Interviewer: The target is bacterioferritin-associated ferredoxin from Gammaproteobacteria: MYVCLCVGVTDGQIREAIYEGCCSYKEVRDTTQVGTQCGKCACLAKQVVRETLTELQVSQQTPAFAVEFTAA

The starting antibody Fv, numbered sequentially along its heavy chain (HC) and its light chain (LC), is: VH: QVQLVQSGAEVKKPGASVKVSCKAFGYTFTRYVIHWVRQAPGQGLEWVGWIIPKNGKTNYAQKFQGRVTMTRDTSISTAYMELSRLRSDDTAVYYCAREDNIPFGLDIWGQGTMVTVSS VL: DIQMTQSPSSVSASVGDRVTIACRASESVYNAVNWYQQRPGKAPQLLIYAASTLYSGVPSRFSGSGSGTDFTLTINSLQPEDFATYYCQQDSIDVDTFGGGTKLEIK

The two are predicted to dock like this:
Amino acid sequence: MYVCLCVGVTDGQIREAIYEGCCSYKEVRDTTQVGTQCGKCACLAKQVVRETLTELQVSQQTPAFAVEFTAA
Amino acid sequence: QVQLVQSGAEVKKPGASVKVSCKAFGYTFTRYVIHWVRQAPGQGLEWVGWIIPKNGKTNYAQKFQGRVTMTRDTSISTAYMELSRLRSDDTAVYYCAREDNIPFGLDIWGQGTMVTVSS
Amino acid sequence: DIQMTQSPSSVSASVGDRVTIACRASESVYNAVNWYQQRPGKAPQLLIYAASTLYSGVPSRFSGSGSGTDFTLTINSLQPEDFATYYCQQDSIDVDTFGGGTKLEIK
């Protein structure tokens, strides 16, 4: 679905930017130009970024120190 | 622990420049935007600008355009703010603050750096 | 730039009181308003983001409301640690703006 009709950016494009390495809303905005034309688009884009980063954090929860006990 | 640690207090004369540092600990520096906010004695908070550490892009408040430069060194997780052509009304505590990626507010603040501009 | 007008500039209240602080934007900022608490001699701390969402660890006696141009911070049943200065901030565009602050003092 389109998040910003002004620049033609979809929620899928925002998610893809994050999957490809963007870590913040400002970085997503810089990459996709979403939210550069109006504040409503910016608010919607921030929501998608928030949701996507939250989903990635949940799916990637592995304590770094747990790796040191892989040898038997 | 997540924290921002700033350089020490500075005393400057009018017309000089000051460069304040802000070192990040306990998180990946390049994943979060850094803001600079100042507070004159007894006054409110005034936004100065932000920098995206990954690529160095900045945005400054109009009041500071042409006098402020924000930079960073990602190899030491440090952001910098330089203010030139100092005048007495630049006397303030200068804070760096991290913009969180989920709440989007400024969730981690440095301890502040007092910059005093006096003759 | 978007101006944020905060009122009152100061308020005196007692422990247990309910206090409401207002913040008005010069143009619509949608829900992009954050609230901060600053105790004397300390850096500000985030209380509320996106107008009404409590930041992690913030007591439930704090609440925020509003959208568009008019926003409020409400503190129910004031505690001794709540006497501080409170700031609103808009982050709807690339240029952020703080309100002038509201100092909350013990009556």

Designer: All structures and binding outcomes here come from computation, not from measurement.

Interviewer: The first variant is LC I93M, in CDR-L3, where the isoleucine has no consistent contact with the target. What happens?

Designer: Computed binding goes up, and this variant becomes the parent. The methionine rests against target loop residues C38 and G39, although HC N55 loses its hydrogen bond to target D30. A longer, unbranched side chain probably reaches a surface that isoleucine cannot.

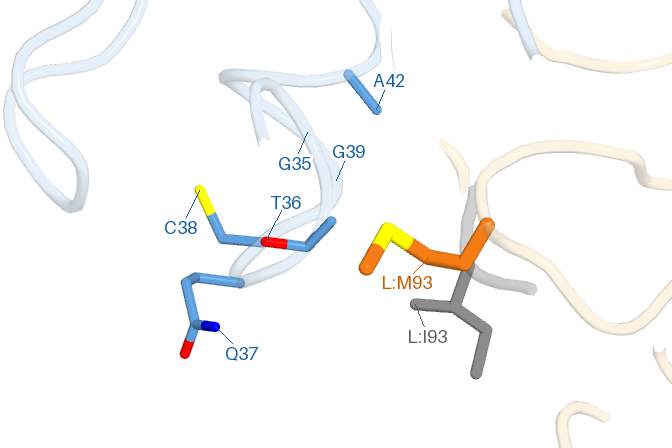
LC I93M with target residues G35 to G39 and A42, showing the old side chain in gray, the new one in orange and the target's residues in blue. Throughout, dashed lines are the polar contacts of just the one model drawn; the text goes by what most predictions agree on, which may be fewer bonds.

Interviewer: In CDR-L1, LC Y30 lies against target G39, K40 and C43. What does LC Y30D do?

Designer: It is predicted to diminish binding. The aspartate keeps only the contact with target C43, while HC N55 regains its bond to target D30. An acid near target K40 might look attractive, but no salt bridge appears, and the ring's broad coverage seems to matter more.

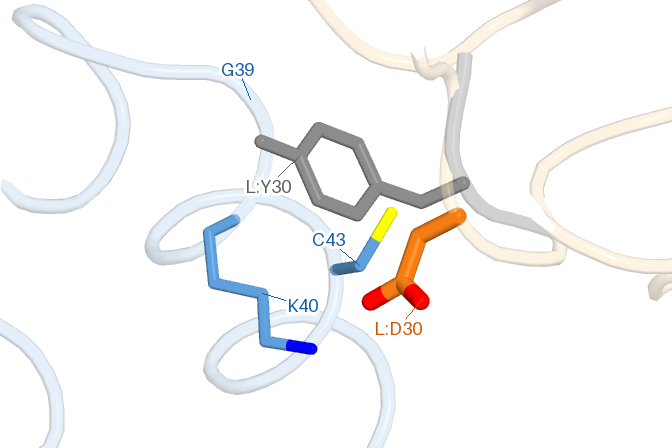
LC Y30D beside target G39, K40 and C43.

Interviewer: And LC Y30G, which removes the side chain from that same patch?

Designer: The calculation disfavors it, so tyrosine stays. Glycine only grazes target C43, and a new contact between LC M93 and target Q37 does not compensate. Both substitutions suggest that this position needs enough bulk to span the patch.

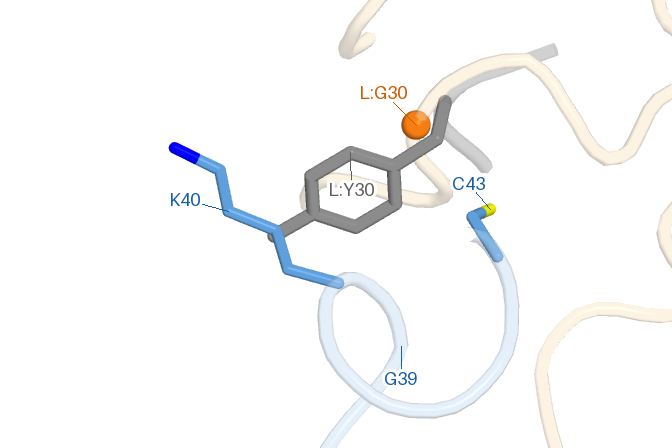
LC Y30G with target G39, K40 and C43.

Interviewer: The parent's LC M93 touches target C38 and G39. How does LC M93S compare?

Designer: Computed binding goes down. Serine makes no lasting contact, and the antibody shifts on the target. The methionine may help to seat the binder against this loop in a way that a short, polar side chain cannot.

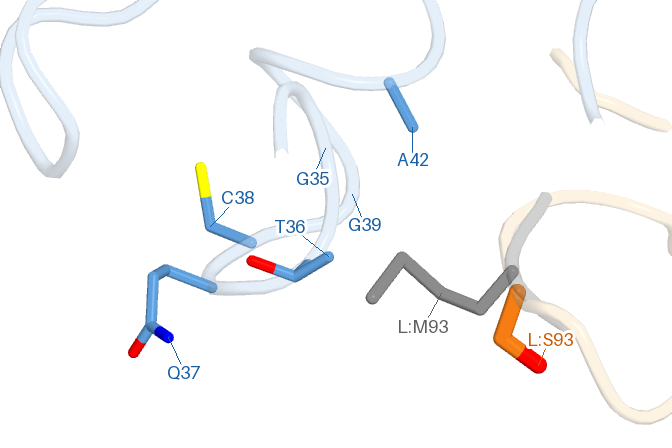
LC M93S near target G35 to G39 and A42.

Interviewer: What about LC M93T, facing the same two loop residues?

Designer: It is disfavored, and methionine is kept. Threonine merely brushes target R29, although HC N55 bonds to target D30 and HC N101 picks up target L53. Isoleucine, serine and threonine all miss the loop, which points to reach as the likely requirement, more than hydrophobicity alone.

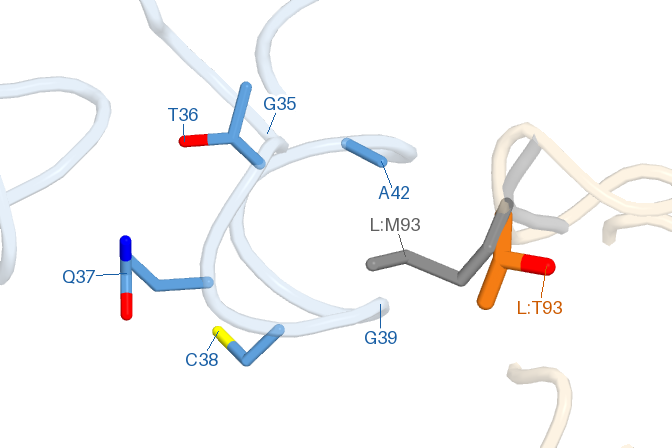
LC M93T alongside target G35 to G39 and A42.

Interviewer: LC S56, in CDR-L2, makes no regular contact with the target. What comes of LC S56W?

Designer: Predicted binding is about the same, and the parent stands. Tryptophan finds no stable contact either, though a backbone hydrogen bond appears between LC S92 and target K46. A large ring presumably adds little when there is no target surface within range.

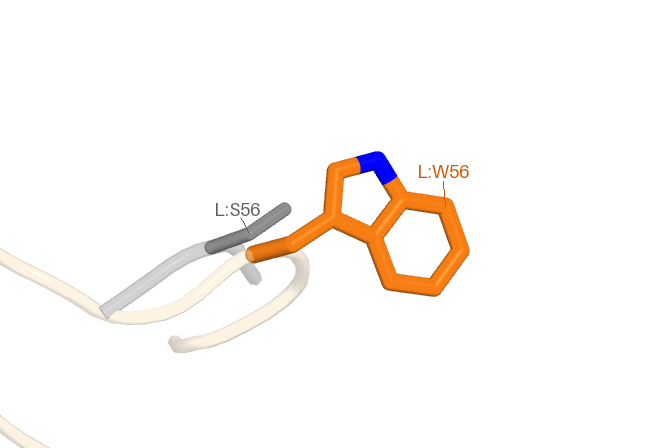
LC S56W, with no target residue close enough to be drawn.

Interviewer: LC S92, in CDR-L3, lightly touches target A42 and K46. How does LC S92D fare?

Designer: It is predicted to diminish binding, so serine remains. The new residue forms a backbone hydrogen bond to target K46 but no salt bridge, and LC M93 loses contact with target G39. A third acid among LC D91 and D94 may unsettle the loop without gaining a charged partner.

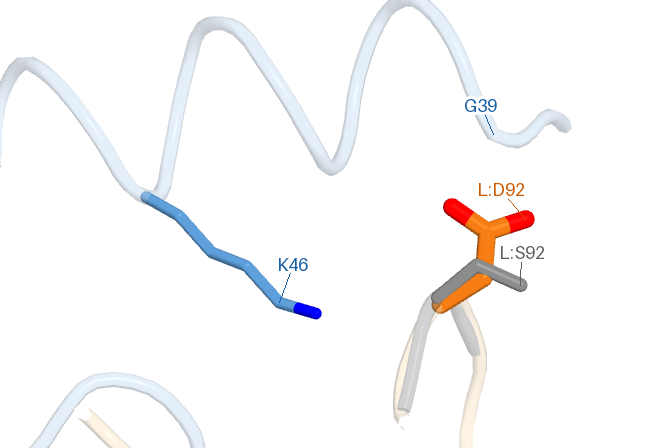
LC S92D with target G39 and K46.

Interviewer: Back in CDR-L2, LC Y55 has no persistent target contact. What is the result of LC Y55L?

Designer: Computed binding hardly moves, and the substitution is not carried forward. Leucine also stays out of the interface, and the bond from LC S92 to target K46 appears again. Neither of these CDR-L2 positions seems to contribute much.

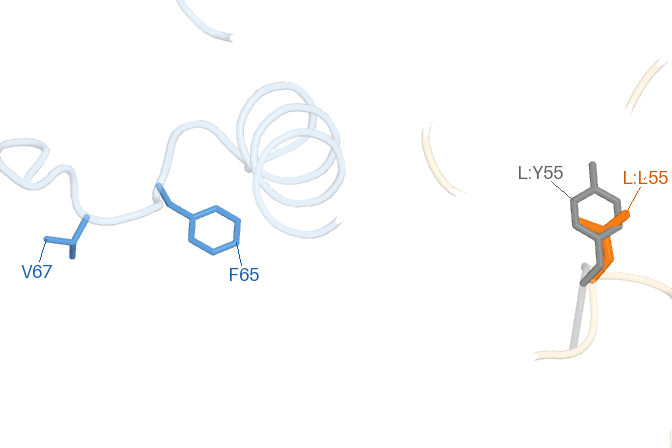
LC Y55L with target F65 and V67.

Interviewer: HC V33, in CDR-H1, sits against target K26. What does HC V33T change?

Designer: The calculation rates it level with the parent, which keeps its valine. Threonine holds the same contact with target K26. The two side chains have nearly the same branched shape, so fit may count for more here than polarity.

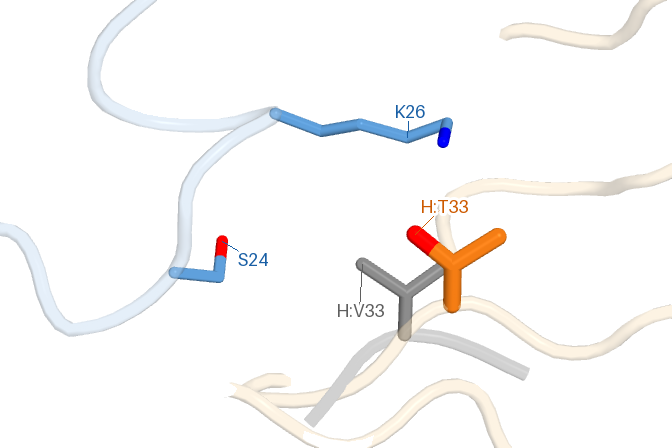
HC V33T next to target S24 and K26.

Interviewer: HC I52, in CDR-H2, also leans on target K26. What about HC I52N?

Designer: Computed binding drops, so isoleucine stays. Asparagine leaves the lysine and only skims target D30, while HC K54 loses its hydrogen bond to the backbone of target G21. Lysine has a long hydrocarbon stem beneath its charge, and a nonpolar neighbor probably suits that stem better than an amide does.

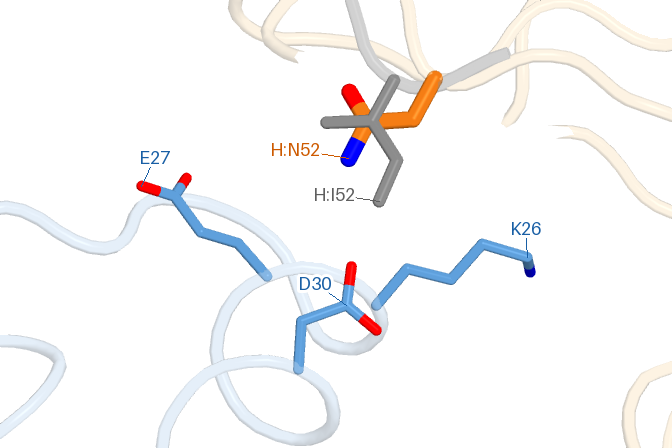
HC I52N with target K26, E27 and D30.

Interviewer: In CDR-H3, HC E99 forms a salt bridge with that same target K26. What happens with HC E99D?

Designer: Computed binding falls sharply. The prediction gives no reliable arrangement of the complex, so there are no new contacts to read. Aspartate keeps the charge but is one carbon shorter, which suggests that the salt bridge depends on glutamate's length.

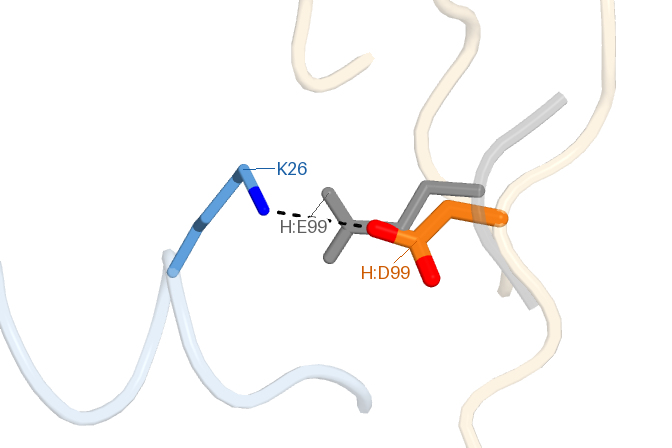
HC E99D and target K26.

Interviewer: And HC E99Y, with tyrosine in place of the lysine's salt-bridge partner?

Designer: It is strongly disfavored, and the antibody cannot be placed with confidence. Aromatic rings can interact well with lysine, but here a ring and a neutral hydroxyl apparently cannot stand in for the carboxylate.

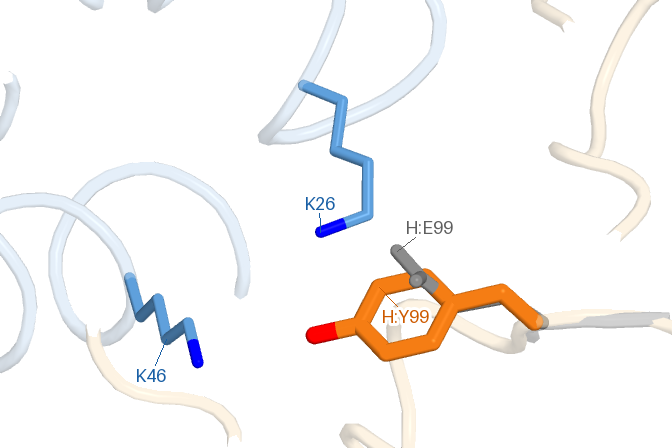
HC E99Y with target K26 and K46.

Interviewer: How about HC E99W, putting tryptophan opposite target K26?

Designer: It is predicted to diminish binding greatly, again with an uncertain binding mode. Tryptophan removes the charge and may also crowd the site. Taken together, the substitutions here imply that both negative charge and reach are needed, and glutamate is retained.

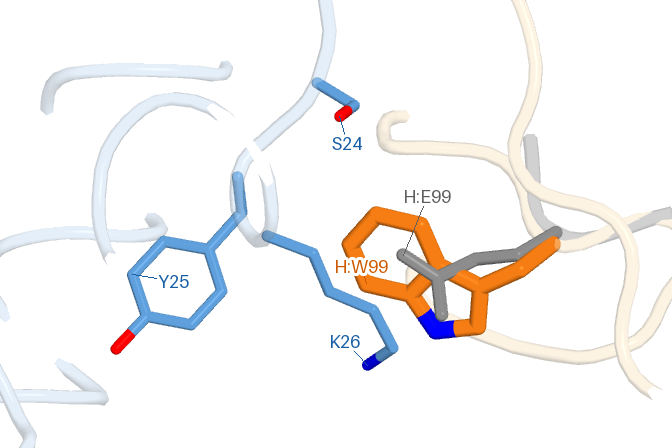
HC E99W near target S24, Y25 and K26.

Interviewer: HC N101 hydrogen-bonds to the backbone of target C23 and touches target S24. What does HC N101F give?

Designer: Computed binding goes down, and the parent is unchanged. The modelled complex is too uncertain to show where the ring goes. A phenylalanine side chain cannot make that hydrogen bond, so losing a polar partner for the target's loop backbone is a plausible cause.

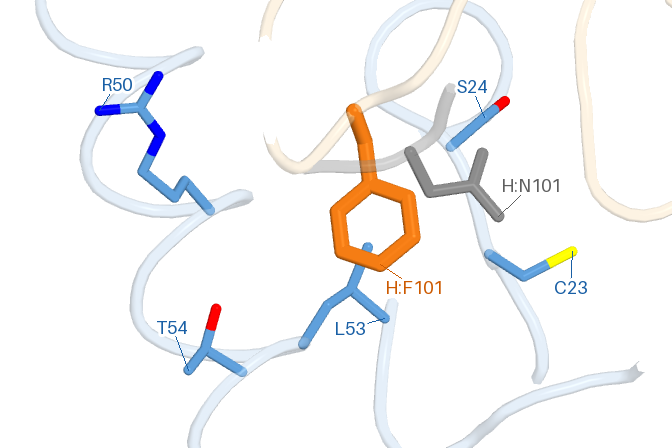
HC N101F among target C23, S24, R50, L53 and T54.

Interviewer: Its neighbor HC I102 makes a backbone hydrogen bond to target R50 and nestles against target R50 and L53. What about HC I102W?

Designer: The calculation disfavors it heavily, so isoleucine is kept. No dependable placement emerges. Tryptophan may be too bulky to fit against this helix while the backbone bond holds, but that is an inference from the parent's structure.

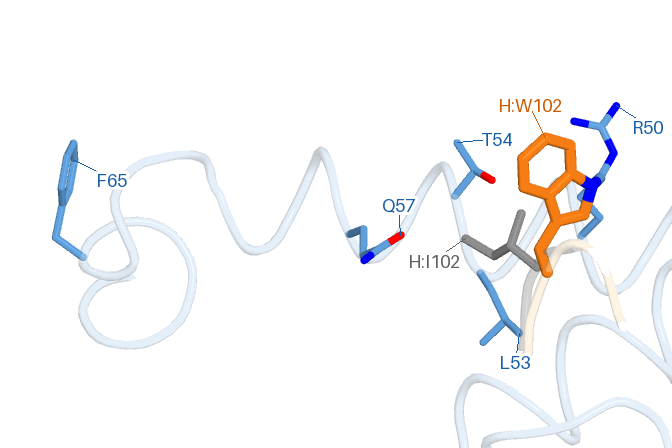
HC I102W with target R50, L53, T54, Q57 and F65.

Interviewer: HC P103, also in CDR-H3, makes only glancing contact with target R50. How does HC P103A do?

Designer: It is predicted to boost binding greatly, and it becomes the parent. Alanine still only grazes target R50. LC S92 gains its backbone bond to target K46, but that bond also appears in variants with unchanged computed binding, so the contacts do not explain the gain. Removing proline's backbone constraint may let CDR-H3 settle more comfortably.

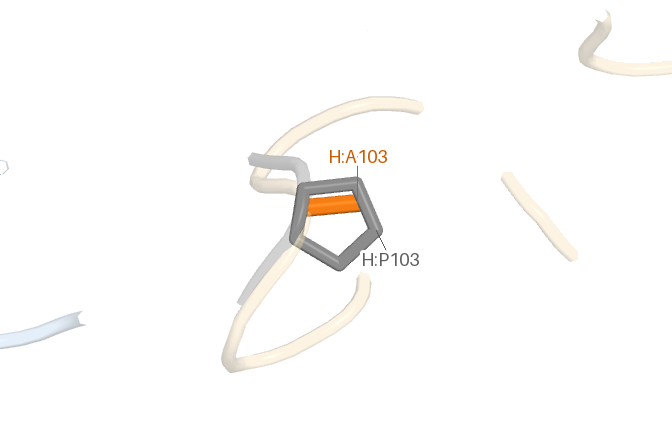
HC P103A, with no target residue near enough to be shown.

Interviewer: Which design ranks highest overall?

Designer: The one carrying LC I93M and HC P103A. Its predicted binding is far better than the starting design's, and its interface is modelled with moderate confidence. Its sequence is: VH: QVQLVQSGAEVKKPGASVKVSCKAFGYTFTRYVIHWVRQAPGQGLEWVGWIIPKNGKTNYAQKFQGRVTMTRDTSISTAYMELSRLRSDDTAVYYCAREDNIAFGLDIWGQGTMVTVSS VL: DIQMTQSPSSVSASVGDRVTIACRASESVYNAVNWYQQRPGKAPQLLIYAASTLYSGVPSRFSGSGSGTDFTLTINSLQPEDFATYYCQQDSMDVDTFGGGTKLEIK

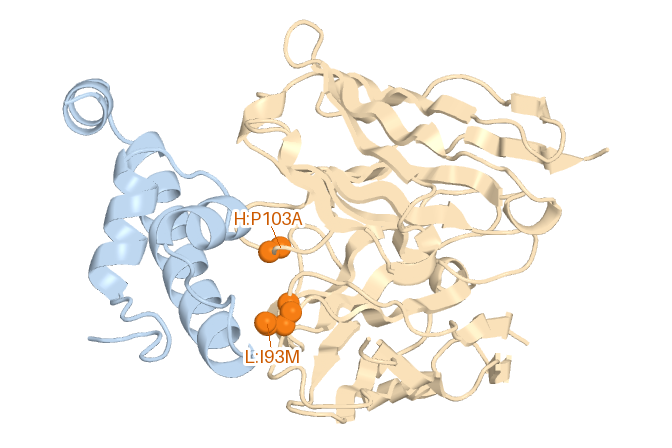
The whole final complex, with the target in pale blue, the binder in pale orange and the side chains changed by LC I93M and HC P103A as orange spheres.

Interviewer: So what does this target want from a binder?

Designer: The predictions favor surrounding target K26, with glutamate at HC 99 for its charge and HC V33, W50 and I52 against its side chain. Threonine is tolerated at HC 33. Nearby, the model pairs HC K54 with target E27, HC K57 with target D30 and LC D94 with target R29, though no variant tests those salt bridges directly.

In CDR-H3, they favor asparagine at HC 101 for the backbone of target C23, isoleucine at HC 102 beside target R50 and L53, and alanine over proline at HC 103. The ring of HC F104, also untested, covers target Y25, K46, V49 and R50. On the light chain, they favor tyrosine at LC 30 across target G39, K40 and C43, and methionine at LC 93 to reach target C38, while LC D91 and S92 make backbone bonds to target K46.

They weigh most heavily against a shorter acid or an aromatic ring at HC 99 and against tryptophan at HC 102. They also disfavor phenylalanine at HC 101, asparagine at HC 52, aspartate at LC 92, and short side chains at LC 30 or LC 93.